# An antibody Fv against a 14 kDa RNA polymerase subunit

The binder covered a surface with two kinds of terrain: a helical stretch mixing hydrophobic and charged side chains, and a neighbouring loop with exposed backbone. That surface belonged to the 14K subunit of DNA-directed RNA polymerases I and III from Encephalitozoon cuniculi. All structures and outcomes described here were predicted by a model, and none came from an experiment.

Target sequence: MSKEPRIKILNGQTVQVRKEDHTIMNPLRWCIGKNFTGEKVELVGYTIPHPSDDISNITIQLCDESLQTPPNLLKKLVEGLECMEAIGAKIASEIERSKGGFNK

Starting antibody Fv: VH: QVQLQQPGAELVQPGTSVRLSCKASGYSFTYYMVHWVKQRPGQGLEWIGEILPLIDLINYNEKFKTKATLTVDKSSSTAYMQLSSLTSEDSAVYYCTRIHPLIGGFYYWGQGTLVTVSA VL: DIQMTQSPASLSASVGETVTITCRASGNIDLQVAWYQQKQGKSPQLLVYNNNDLVDGVPSRFSGSESGTQYSLKINSLQPEDFGSYYCQHSYNGRWTFGSGTKLELK

Predicted complex (target, then binder):
Amino acid sequence: MSKEPRIKILNGQTVQVRKEDHTIMNPLRWCIGKNFTGEKVELVGYTIPHPSDDISNITIQLCDESLQTPPNLLKKLVEGLECMEAIGAKIASEIERSKGGFNK
Amino acid sequence: QVQLQQPGAELVQPGTSVRLSCKASGYSFTYYMVHWVKQRPGQGLEWIGEILPLIDLINYNEKFKTKATLTVDKSSSTAYMQLSSLTSEDSAVYYCTRIHPLIGGFYYWGQGTLVTVSA
Amino acid sequence: DIQMTQSPASLSASVGETVTITCRASGNIDLQVAWYQQKQGKSPQLLVYNNNDLVDGVPSRFSGSESGTQYSLKINSLQPEDFGSYYCQHSYNGRWTFGSGTKLELK
């Protein structure tokens, strides 16, 4: 059983996420980079440095360097995940709206 | 379906403290920032601060940093704001509010709690 | 810090008129400005976000715009339900700041 934390802050810009790959990390990167809410992101990207280790590293640069802190990194991750949840809910709502067409 | 429930009114004495509640429902409480906003009678709106329940991340407007204390109770999905050392300047409506993650503004609002500080 | 000056403080208009409410920033910085309507005895309601994006369900007679340091809310052809108070808001450097408000009254 792994005892390593799922989320690890590597430095002031980069968070390591275990047990995730492109499937979660790419839409998360997209959501964070859209700047829907909160502190403005200048750049966001992720890498999978060692696929065999099942690890992704996401790097987030804020426009304001004075806000570039570990708590704000975690805040941006949470905001990105909220965006993904809201997009899913919106798509589900649009599927419901299209239901009448499928029955015809 | 997102709801933020606040008590309607609190009558309090100067020099005391009061703890205002904001009970959330219809969403995953721990993952969303809760914001607090002050509105004095006939006046505009002031942002007090924010709390992210998941990690207890708190940011205050500097003006309110010694006046307000933000906490959460995750088990009851309730955010709290304690106001200390009450004066007549603290008589106001206090809102809890939440952003919609795709919009970036305060989309969901509680009904507000009217705090009246009277001798 | 960025200051926002909202004007006018109050405005009288008739149904069918077009009005504009303005917030001016103290610096030349890209802001994400939101606009709120508040009717008497009610919570504020978000109308516009990100300067000019309309919240779903808000009538198209509302519009936001930006020019330089000026951010505006325009209401075409006022309806009876449009009277109330209006506030701009921006966020910058992790701070949320509201304008002082505009009370829109029936003439």
């Amino acid at each position: 059983m792994s005892k390593e934390p799922r989320i690890k802050i590597l430095n002031g810009q980069t968070v390591q996420v275990r047990k995730e790959d492109h499937t979660i990390m790419n839409p998360l990167r997209w959501c964070i980079g859209k700047n829907f809410t909160g502190e403005k992101v200048e750049l966001v990207g992720y890498t999978i440095p060692h696929p065999s280790d099942d690890i992704s590293n996401i790097t987030i640069q804020l426009c304001d360097e004075s806000l570039q802190t570990p708590p704000n990194l975690l805040k941006k991750l949470v905001e990105g995940l909220e965006c993904m949840e809201a997009i899913g809910a919106k798509i589900a709502s649009e599927i419901e709206r299209s239901k009448g067409g499928f029955n015809k | 379906q997102v709801q933020l429930q606040q008590p309607g009114a609190e009558l309090v004495q100067p020099g005391t403290s009061v703890r205002l509640s904001c009970k959330a429902s219809g969403y995953s409480f721990t993952y969303y920032m809760v914001h607090w906003v002050k509105q004095r009678p006939g006046q505009g709106l002031e942002w007090i601060g924010e709390i992210l329940p998941l990690i207890d991340l708190i940011n205050y407007n500097e003006k309110f940093k010694t006046k307000a204390t933000l906490t959460v109770d995750k088990s009851s999905s309730t955010a709290y704001m304690q106001l200390s050392s009450l004066t007549s300047e603290d008589s106001a409506v206090y809102y809890c509010t939440r952003i919609h993650p795709l919009i970036g503004g305060f989309y969901y609002w509680g009904q507000g709690t009217l705090v009246t500080v009277s001798a | 810090d960025i200051q926002m000056t909202q004007s006018p403080a109050s405005l009288s208009a008739s149904v069918g008129e077009t009005v504009t409410i303005t917030c001016r920033a103290s610096g030349n910085i890209d802001l994400q400005v939101a606009w709120y309507q508040q009717k008497q005895g009610k919570s504020p309601q978000l109308l516009v976000y990100n300067n000019n994006d309309l919240v779903d369900g808000v009538p198209s007679r509302f519009s936001g715009s930006e020019s330089g340091t000026q951010y505006s809310l325009k209401i075409n052809s006022l309806q009876p339900e449009d009277f109330g108070s209006y506030y701009c808001q921006h966020s910058y450097n992790g701070r949320w700041t509201f304008g002082s408000g505009t009370k829109l009254e029936l003439k």

Binder residues are marked HC (heavy chain) or LC (light chain), and unmarked residues belong to the target. Numbering runs sequentially along each chain and follows no antibody convention.

In the starting model, the HC lay along the helical stretch from Pro71 to Ile87 and also reached Phe36. The LC met the loops at Asn35 and Asp64. Each variant carried one or more swaps and was compared with the parent, meaning the best design up to that point.

Variant 1. HC Pro101Tyr replaced a CDR-H3 proline that rested against Glu82. Predicted affinity fell sharply, and the parent was kept. The model could not place this variant with confidence, so no new contacts could be assigned. Proline is compact and restrains the backbone, and a large aromatic residue may have both crowded the helix and loosened the CDR.

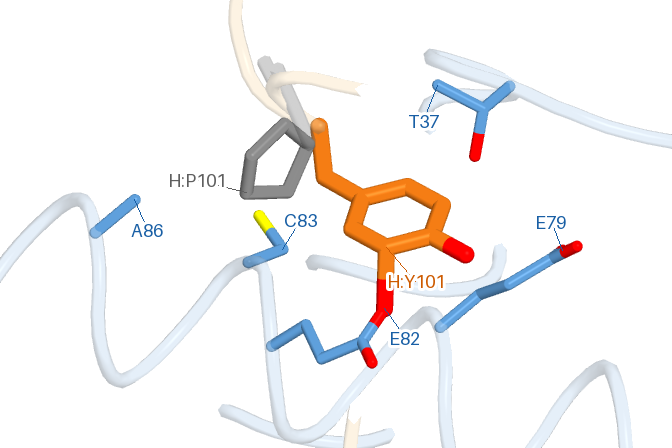
HC Pro101Tyr near Glu79, Glu82, Cys83 and Ala86, with the old side chain in gray, the new one in orange and target residues in blue. Here and below, any dashes link polar atoms that lie close in one sampled model; only those that persist from model to model count as bonds in the text.

Variant 2. HC Pro101Leu put an aliphatic side chain in place of the same proline beside Glu82. This variant came out far behind in the prediction and was dropped. Its binding pose was also uncertain. Since leucine is hydrophobic and smaller than tyrosine, the two results suggested a need for proline's particular shape or rigidity.

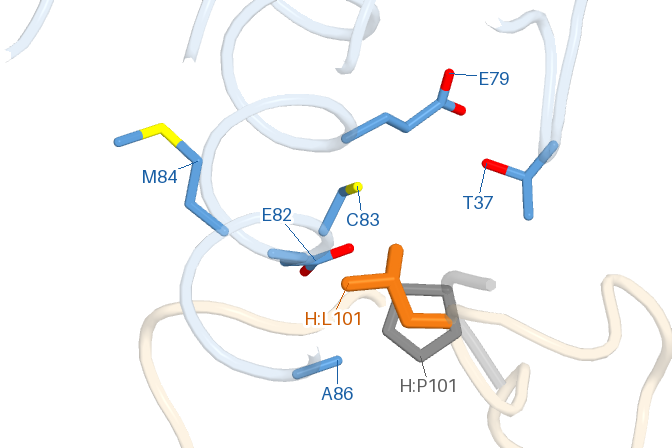
HC Pro101Leu with Glu79, Glu82, Cys83 and Ala86.

Variant 3. LC Gln32Arg changed a CDR-L1 glutamine that hydrogen-bonded to the backbone of Asn35. Predicted affinity rose, and this variant became the parent. The arginine bonded to the backbone of both Lys34 and Asn35 and lay against Asn35. Its long side chain ends in a group rich in hydrogen-bond donors, which probably suited the loop's exposed carbonyl oxygens.

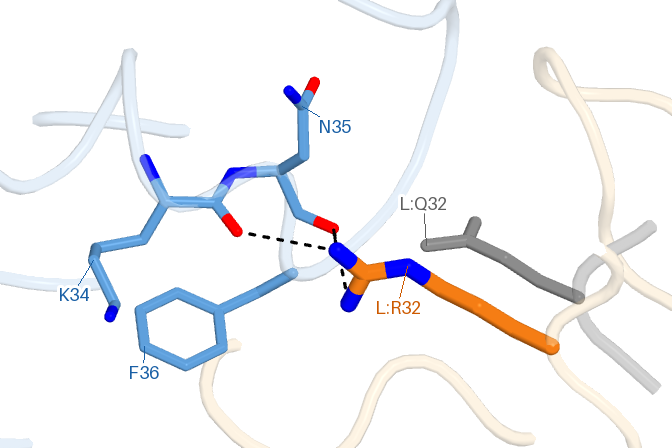
LC Gln32Arg with Lys34, Asn35 and Phe36.

Variant 4. HC His100Asn altered a CDR-H3 residue that only grazed Ala86. The modelled interface deteriorated, so the histidine stayed. The asparagine made no consistent contact with the target, and nearby HC Leu102 lost its packing against Cys83. The histidine may therefore have mattered mainly by holding CDR-H3 in position for its neighbours.

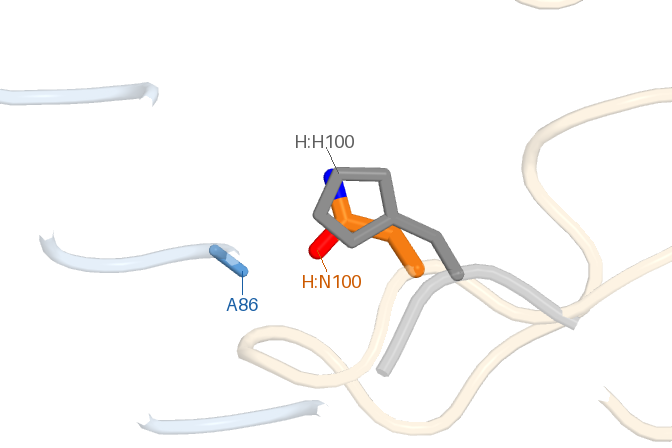
HC His100Asn with Ala86.

Variant 5. LC Asp53Asn removed the charge from a CDR-L2 residue with no lasting target contact. Predicted affinity was essentially unchanged, and the swap was not kept. The asparagine also stayed clear of the target. LC Arg32 gave up its bond to Lys34 and its packing on Asn35, gaining packing on Thr37 and a bond to the Gly38 backbone. The arginine seemed to have more than one comparable way to grip this loop.

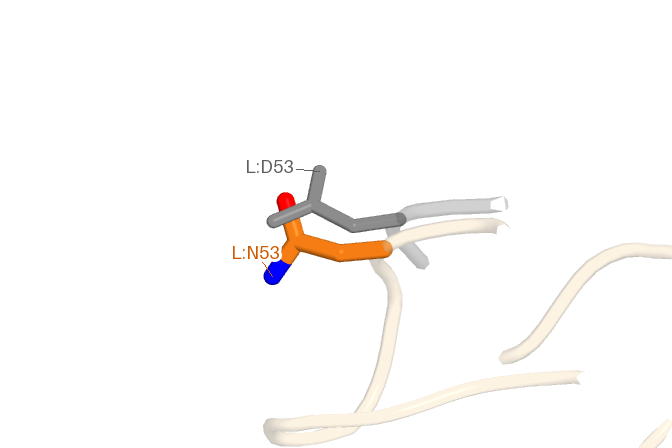
LC Asp53Asn, with no target residue near enough to be drawn.

Variant 6. HC Tyr31His was combined with LC Arg32Leu. The tyrosine had brushed Val78 and Glu82, while the arginine had bonded to the backbone of Lys34 and Asn35. Predicted affinity decreased greatly, and both swaps were discarded. HC His31 made only light contact with Val78, Glu82 and Glu85, LC Leu32 had no stable partner, and HC Ile55 came away from Leu74. Leucine's side chain cannot form hydrogen bonds, which offered a likely explanation, although the two effects were not separated.

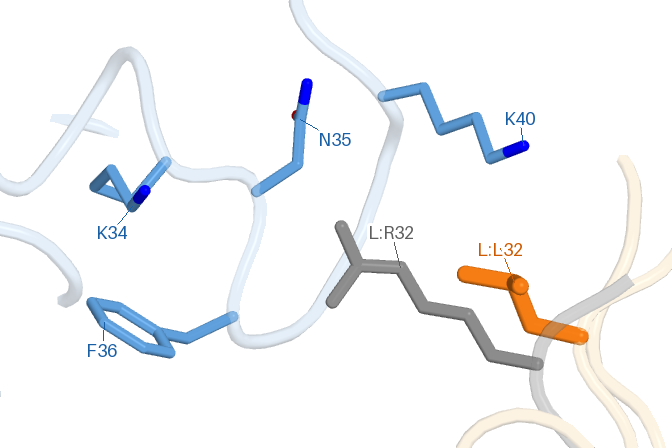
LC Arg32Leu with Lys34, Asn35, Phe36 and Lys40.

Variant 7. LC Ser91His enlarged a CDR-L3 residue that had no regular contact with the target. The variant came out ahead in the prediction and became the parent. The histidine packed against Gly38 and Glu39 and hydrogen-bonded to Glu39, as did the backbone of LC Gly94. LC Arg32 traded its Lys34 bond and Asn35 packing for a bond to the Gly38 backbone. A close approach between two negative charges, HC Glu50 and Glu39, also disappeared. The ring probably filled space that serine could not reach while giving Glu39 a better partner.

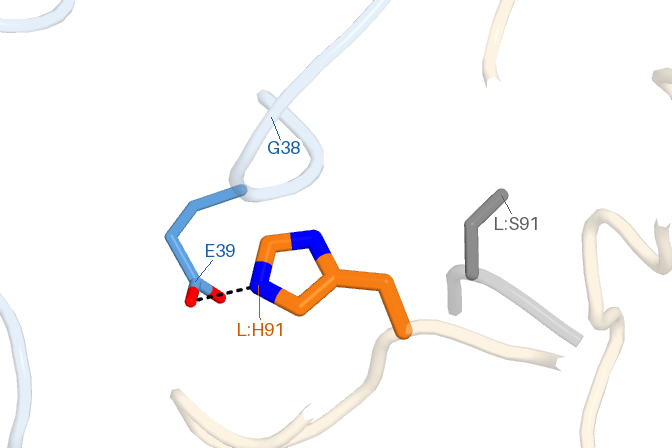
LC Ser91His with Gly38 and Glu39.

Variant 8. HC Tyr32His came together with HC His100Asp. The tyrosine had packed against Glu82, and the histidine had lightly touched Thr37 and Ala86. Predicted affinity fell, leaving the parent in place. HC His32 kept the packing and bonded to Glu82 through its backbone, and HC Leu52 gained contact with Val78, but HC Asp100 had no persistent target contact. Losing HC His100 may have been costly, as in variant 4, and an added negative charge may have suited this acidic region poorly. Neither swap was tested alone.

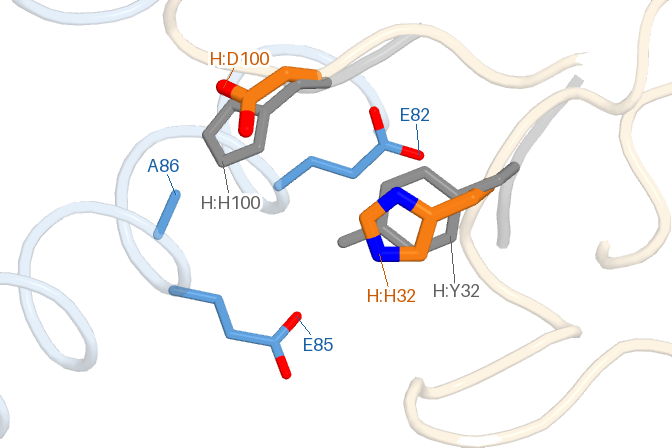
HC Tyr32His and HC His100Asp with Glu82, Glu85 and Ala86.

Variant 9. HC Tyr31Arg placed a positive charge where the CDR-H1 tyrosine skimmed Val78 and Glu82. The variant came out level with the parent in the prediction and was not adopted. The arginine formed a salt bridge with Glu85, and LC His91 gained a bond to the Gly38 backbone. Exposed salt bridges compete with water, which may be why these additions brought no net benefit.

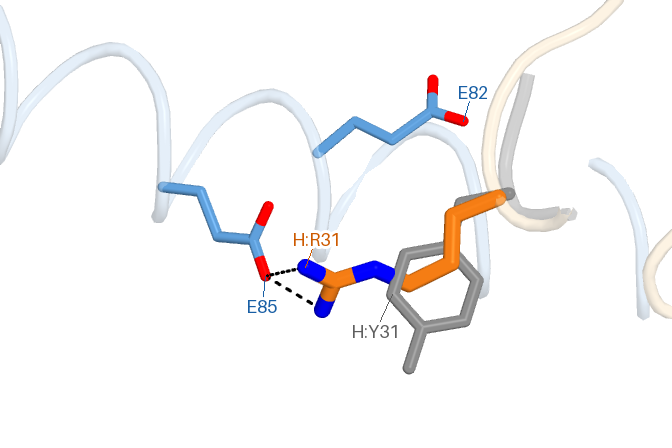
HC Tyr31Arg with Glu82 and Glu85.

Variant 10. LC Asn93Gln lengthened a CDR-L3 side chain that, in this parent, made glancing contact with Glu39, Asp64, Ser66 and Leu67. Predicted affinity held steady, and the asparagine was retained. The glutamine sat just as loosely against Glu39, Asp64 and Leu67. The same amide on a longer arm apparently found nothing more to hold.

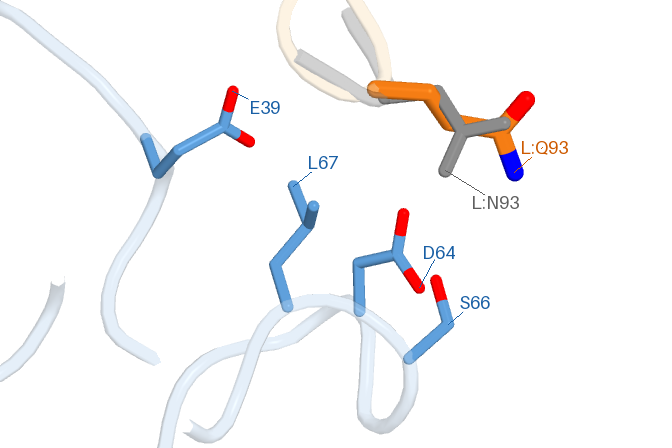
LC Asn93Gln with Glu39, Asp64, Ser66 and Leu67.

Variant 11. LC Arg32Asn substituted a short amide for the arginine bonded to the backbone of Asn35 and Gly38. The modelled interface deteriorated severely, and the arginine stayed. The asparagine formed no lasting contact with the target. Reach seemed as necessary as polarity here, since glutamine and arginine had both bonded to the loop while the shorter asparagine and leucine had not.

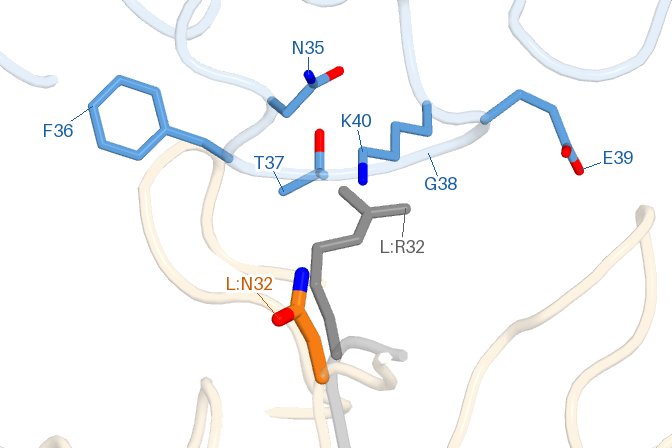
LC Arg32Asn with the target loop from Asn35 to Lys40.

Variant 12. LC Asn93Arg introduced a long, basic side chain at the position loosely touching Glu39, Asp64, Ser66 and Leu67. Predicted affinity neither rose nor fell appreciably, so the parent remained. The arginine packed against Asp64, formed a salt bridge with it and hydrogen-bonded to Ser66. The contacts did not explain the flat outcome, though the cost of immobilizing a flexible side chain may have offset them.

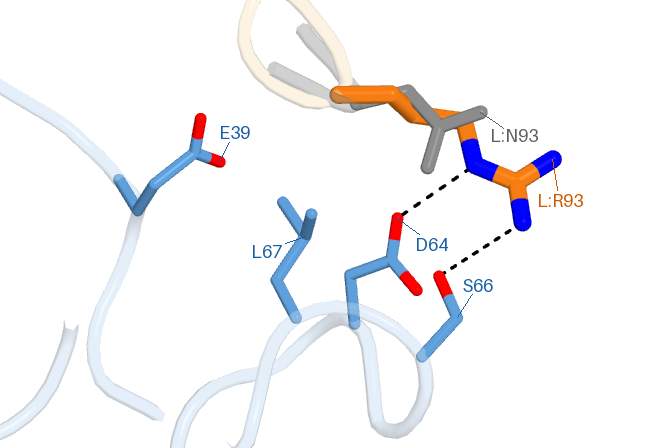
LC Asn93Arg with Glu39, Asp64, Ser66 and Leu67.

Variant 13. HC Tyr31Arg was paired with HC Met33Ser. The tyrosine had been in light contact with Val78 and Glu82, and the methionine had packed against Lys75. Predicted affinity increased, and both swaps passed into the new parent. HC Arg31 lay against Glu82 and formed salt bridges with Glu82 and Glu85, while HC Ser33 only grazed Lys75. HC Tyr32 gained a hydrogen bond to Glu82, HC Leu54 met Val78, and HC Ile55 met Lys75. Because the arginine alone had made no difference in variant 9, the gain appeared to need the serine, either by itself or in combination. Removing the methionine's bulk may have let the HC settle more closely onto the helix.

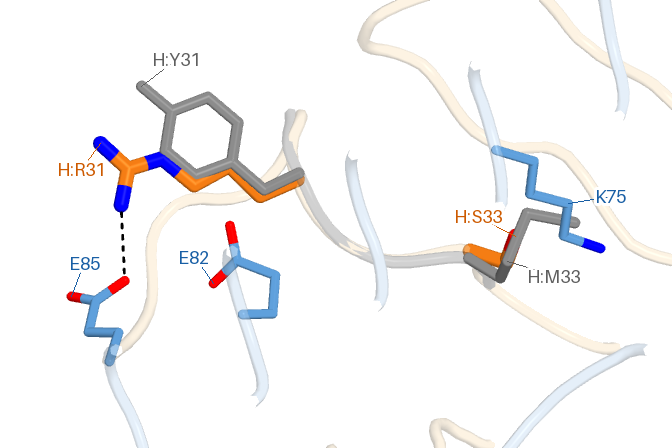
HC Tyr31Arg and HC Met33Ser with Lys75, Glu82 and Glu85.

Variant 14. HC Glu50Met was made alongside LC Gly94Ala. The glutamate had formed a salt bridge with Lys75, and the glycine's backbone had bonded to Glu39. The pair came out far behind in the prediction and was set aside. No reliable pose emerged from which to read new contacts. Methionine could not balance the lysine's charge, and alanine's methyl group may have disturbed CDR-L3, but either swap or both could have caused the loss.

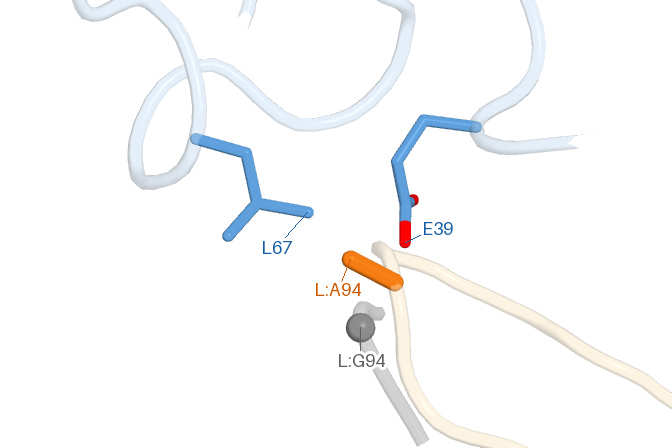
LC Gly94Ala with Glu39 and Leu67, shown with the variant laid onto the parent's pose.

Variant 15. HC Leu57Thr accompanied HC Gly104Thr. The CDR-H2 leucine had packed against Pro71 and Lys75, and the CDR-H3 glycine had brushed Phe36 and Thr37. Predicted affinity fell steeply, and neither swap was carried forward. HC Thr57 kept only a faint contact with Pro71, whereas HC Thr104 bonded to the Phe36 backbone through both its backbone and its side chain. Lost hydrophobic packing or strain from replacing a glycine may have outweighed those bonds, and the pairing left the cause open.

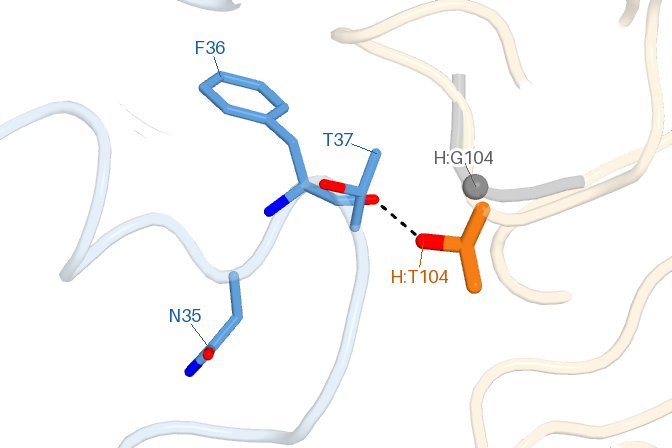
HC Gly104Thr with Asn35, Phe36 and Thr37.

Variant 16. HC Pro101Leu was made in the current parent, where the proline rested on both Glu82 and Ala86. Predicted affinity decreased by a wide margin, and the proline was kept. This time contacts could be assigned: the leucine packed against Glu79 and Glu82 but no longer against Ala86. HC Leu102 lost Cys83, and the backbone of LC Asp30 lost a bond to Lys40. As with the earlier swaps here, a bulkier and less rigid residue probably displaced CDR-H3.

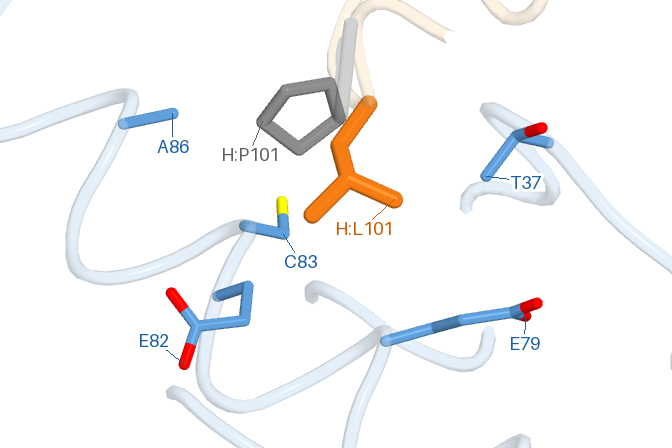
HC Pro101Leu with Glu79, Glu82, Cys83 and Ala86.

The best design overall was variant 13, which carried HC Tyr31Arg, HC Met33Ser, LC Gln32Arg and LC Ser91His. Its predicted affinity was far above that of the starting antibody, and its interface was modelled with confidence.

Final antibody Fv: VH: QVQLQQPGAELVQPGTSVRLSCKASGYSFTRYSVHWVKQRPGQGLEWIGEILPLIDLINYNEKFKTKATLTVDKSSSTAYMQLSSLTSEDSAVYYCTRIHPLIGGFYYWGQGTLVTVSA VL: DIQMTQSPASLSASVGETVTITCRASGNIDLRVAWYQQKQGKSPQLLVYNNNDLVDGVPSRFSGSESGTQYSLKINSLQPEDFGSYYCQHHYNGRWTFGSGTKLELK

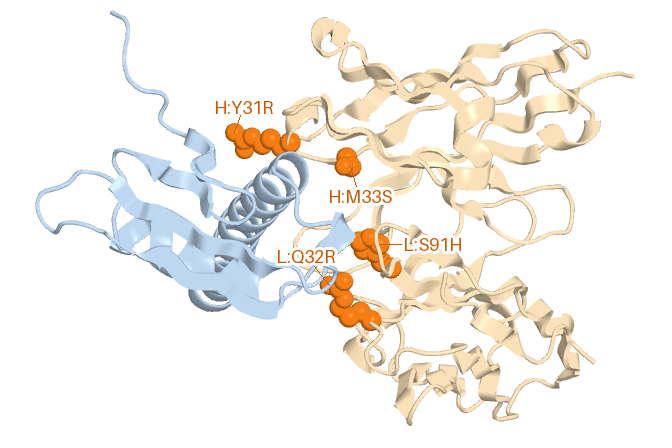
The whole final complex, with the target in pale blue, the binder in pale orange and side chains that differ from the start as orange spheres.

On the target's loop, the predictions favored polar side chains with enough reach: arginine at LC 32 for the backbone of Asn35 and Gly38, and histidine at LC 91 for Gly38 and Glu39. LC Asp30 paired with Lys40, and the LC Gly94 backbone bonded to Glu39. LC 93, beside Asp64, accepted asparagine, glutamine or arginine about equally.

On the helix, the favored design combined hydrophobic packing with complementary charge. HC Leu52, HC Leu54, HC Ile55 and HC Leu57 together covered Pro71, Leu74, Lys75 and Val78, with HC Glu50 balancing Lys75. HC Tyr32 and HC Arg31 engaged the acidic Glu82 and Glu85 patch, although the arginine came out ahead only with the small HC Ser33. HC Pro101 fitted against Glu82 and Ala86, and HC Leu102 against Phe36, Cys83, Ala86 and Ile87.

The predictions argued against bulky replacements for HC Pro101, short side chains at LC 32 and the loss of HC His100. Paired swaps also urged caution at HC Glu50, HC Leu57, HC Gly104 and LC Gly94. A new salt bridge or hydrogen bond was not enough by itself, and the modelled gains came when the surrounding fit was largely preserved or extended.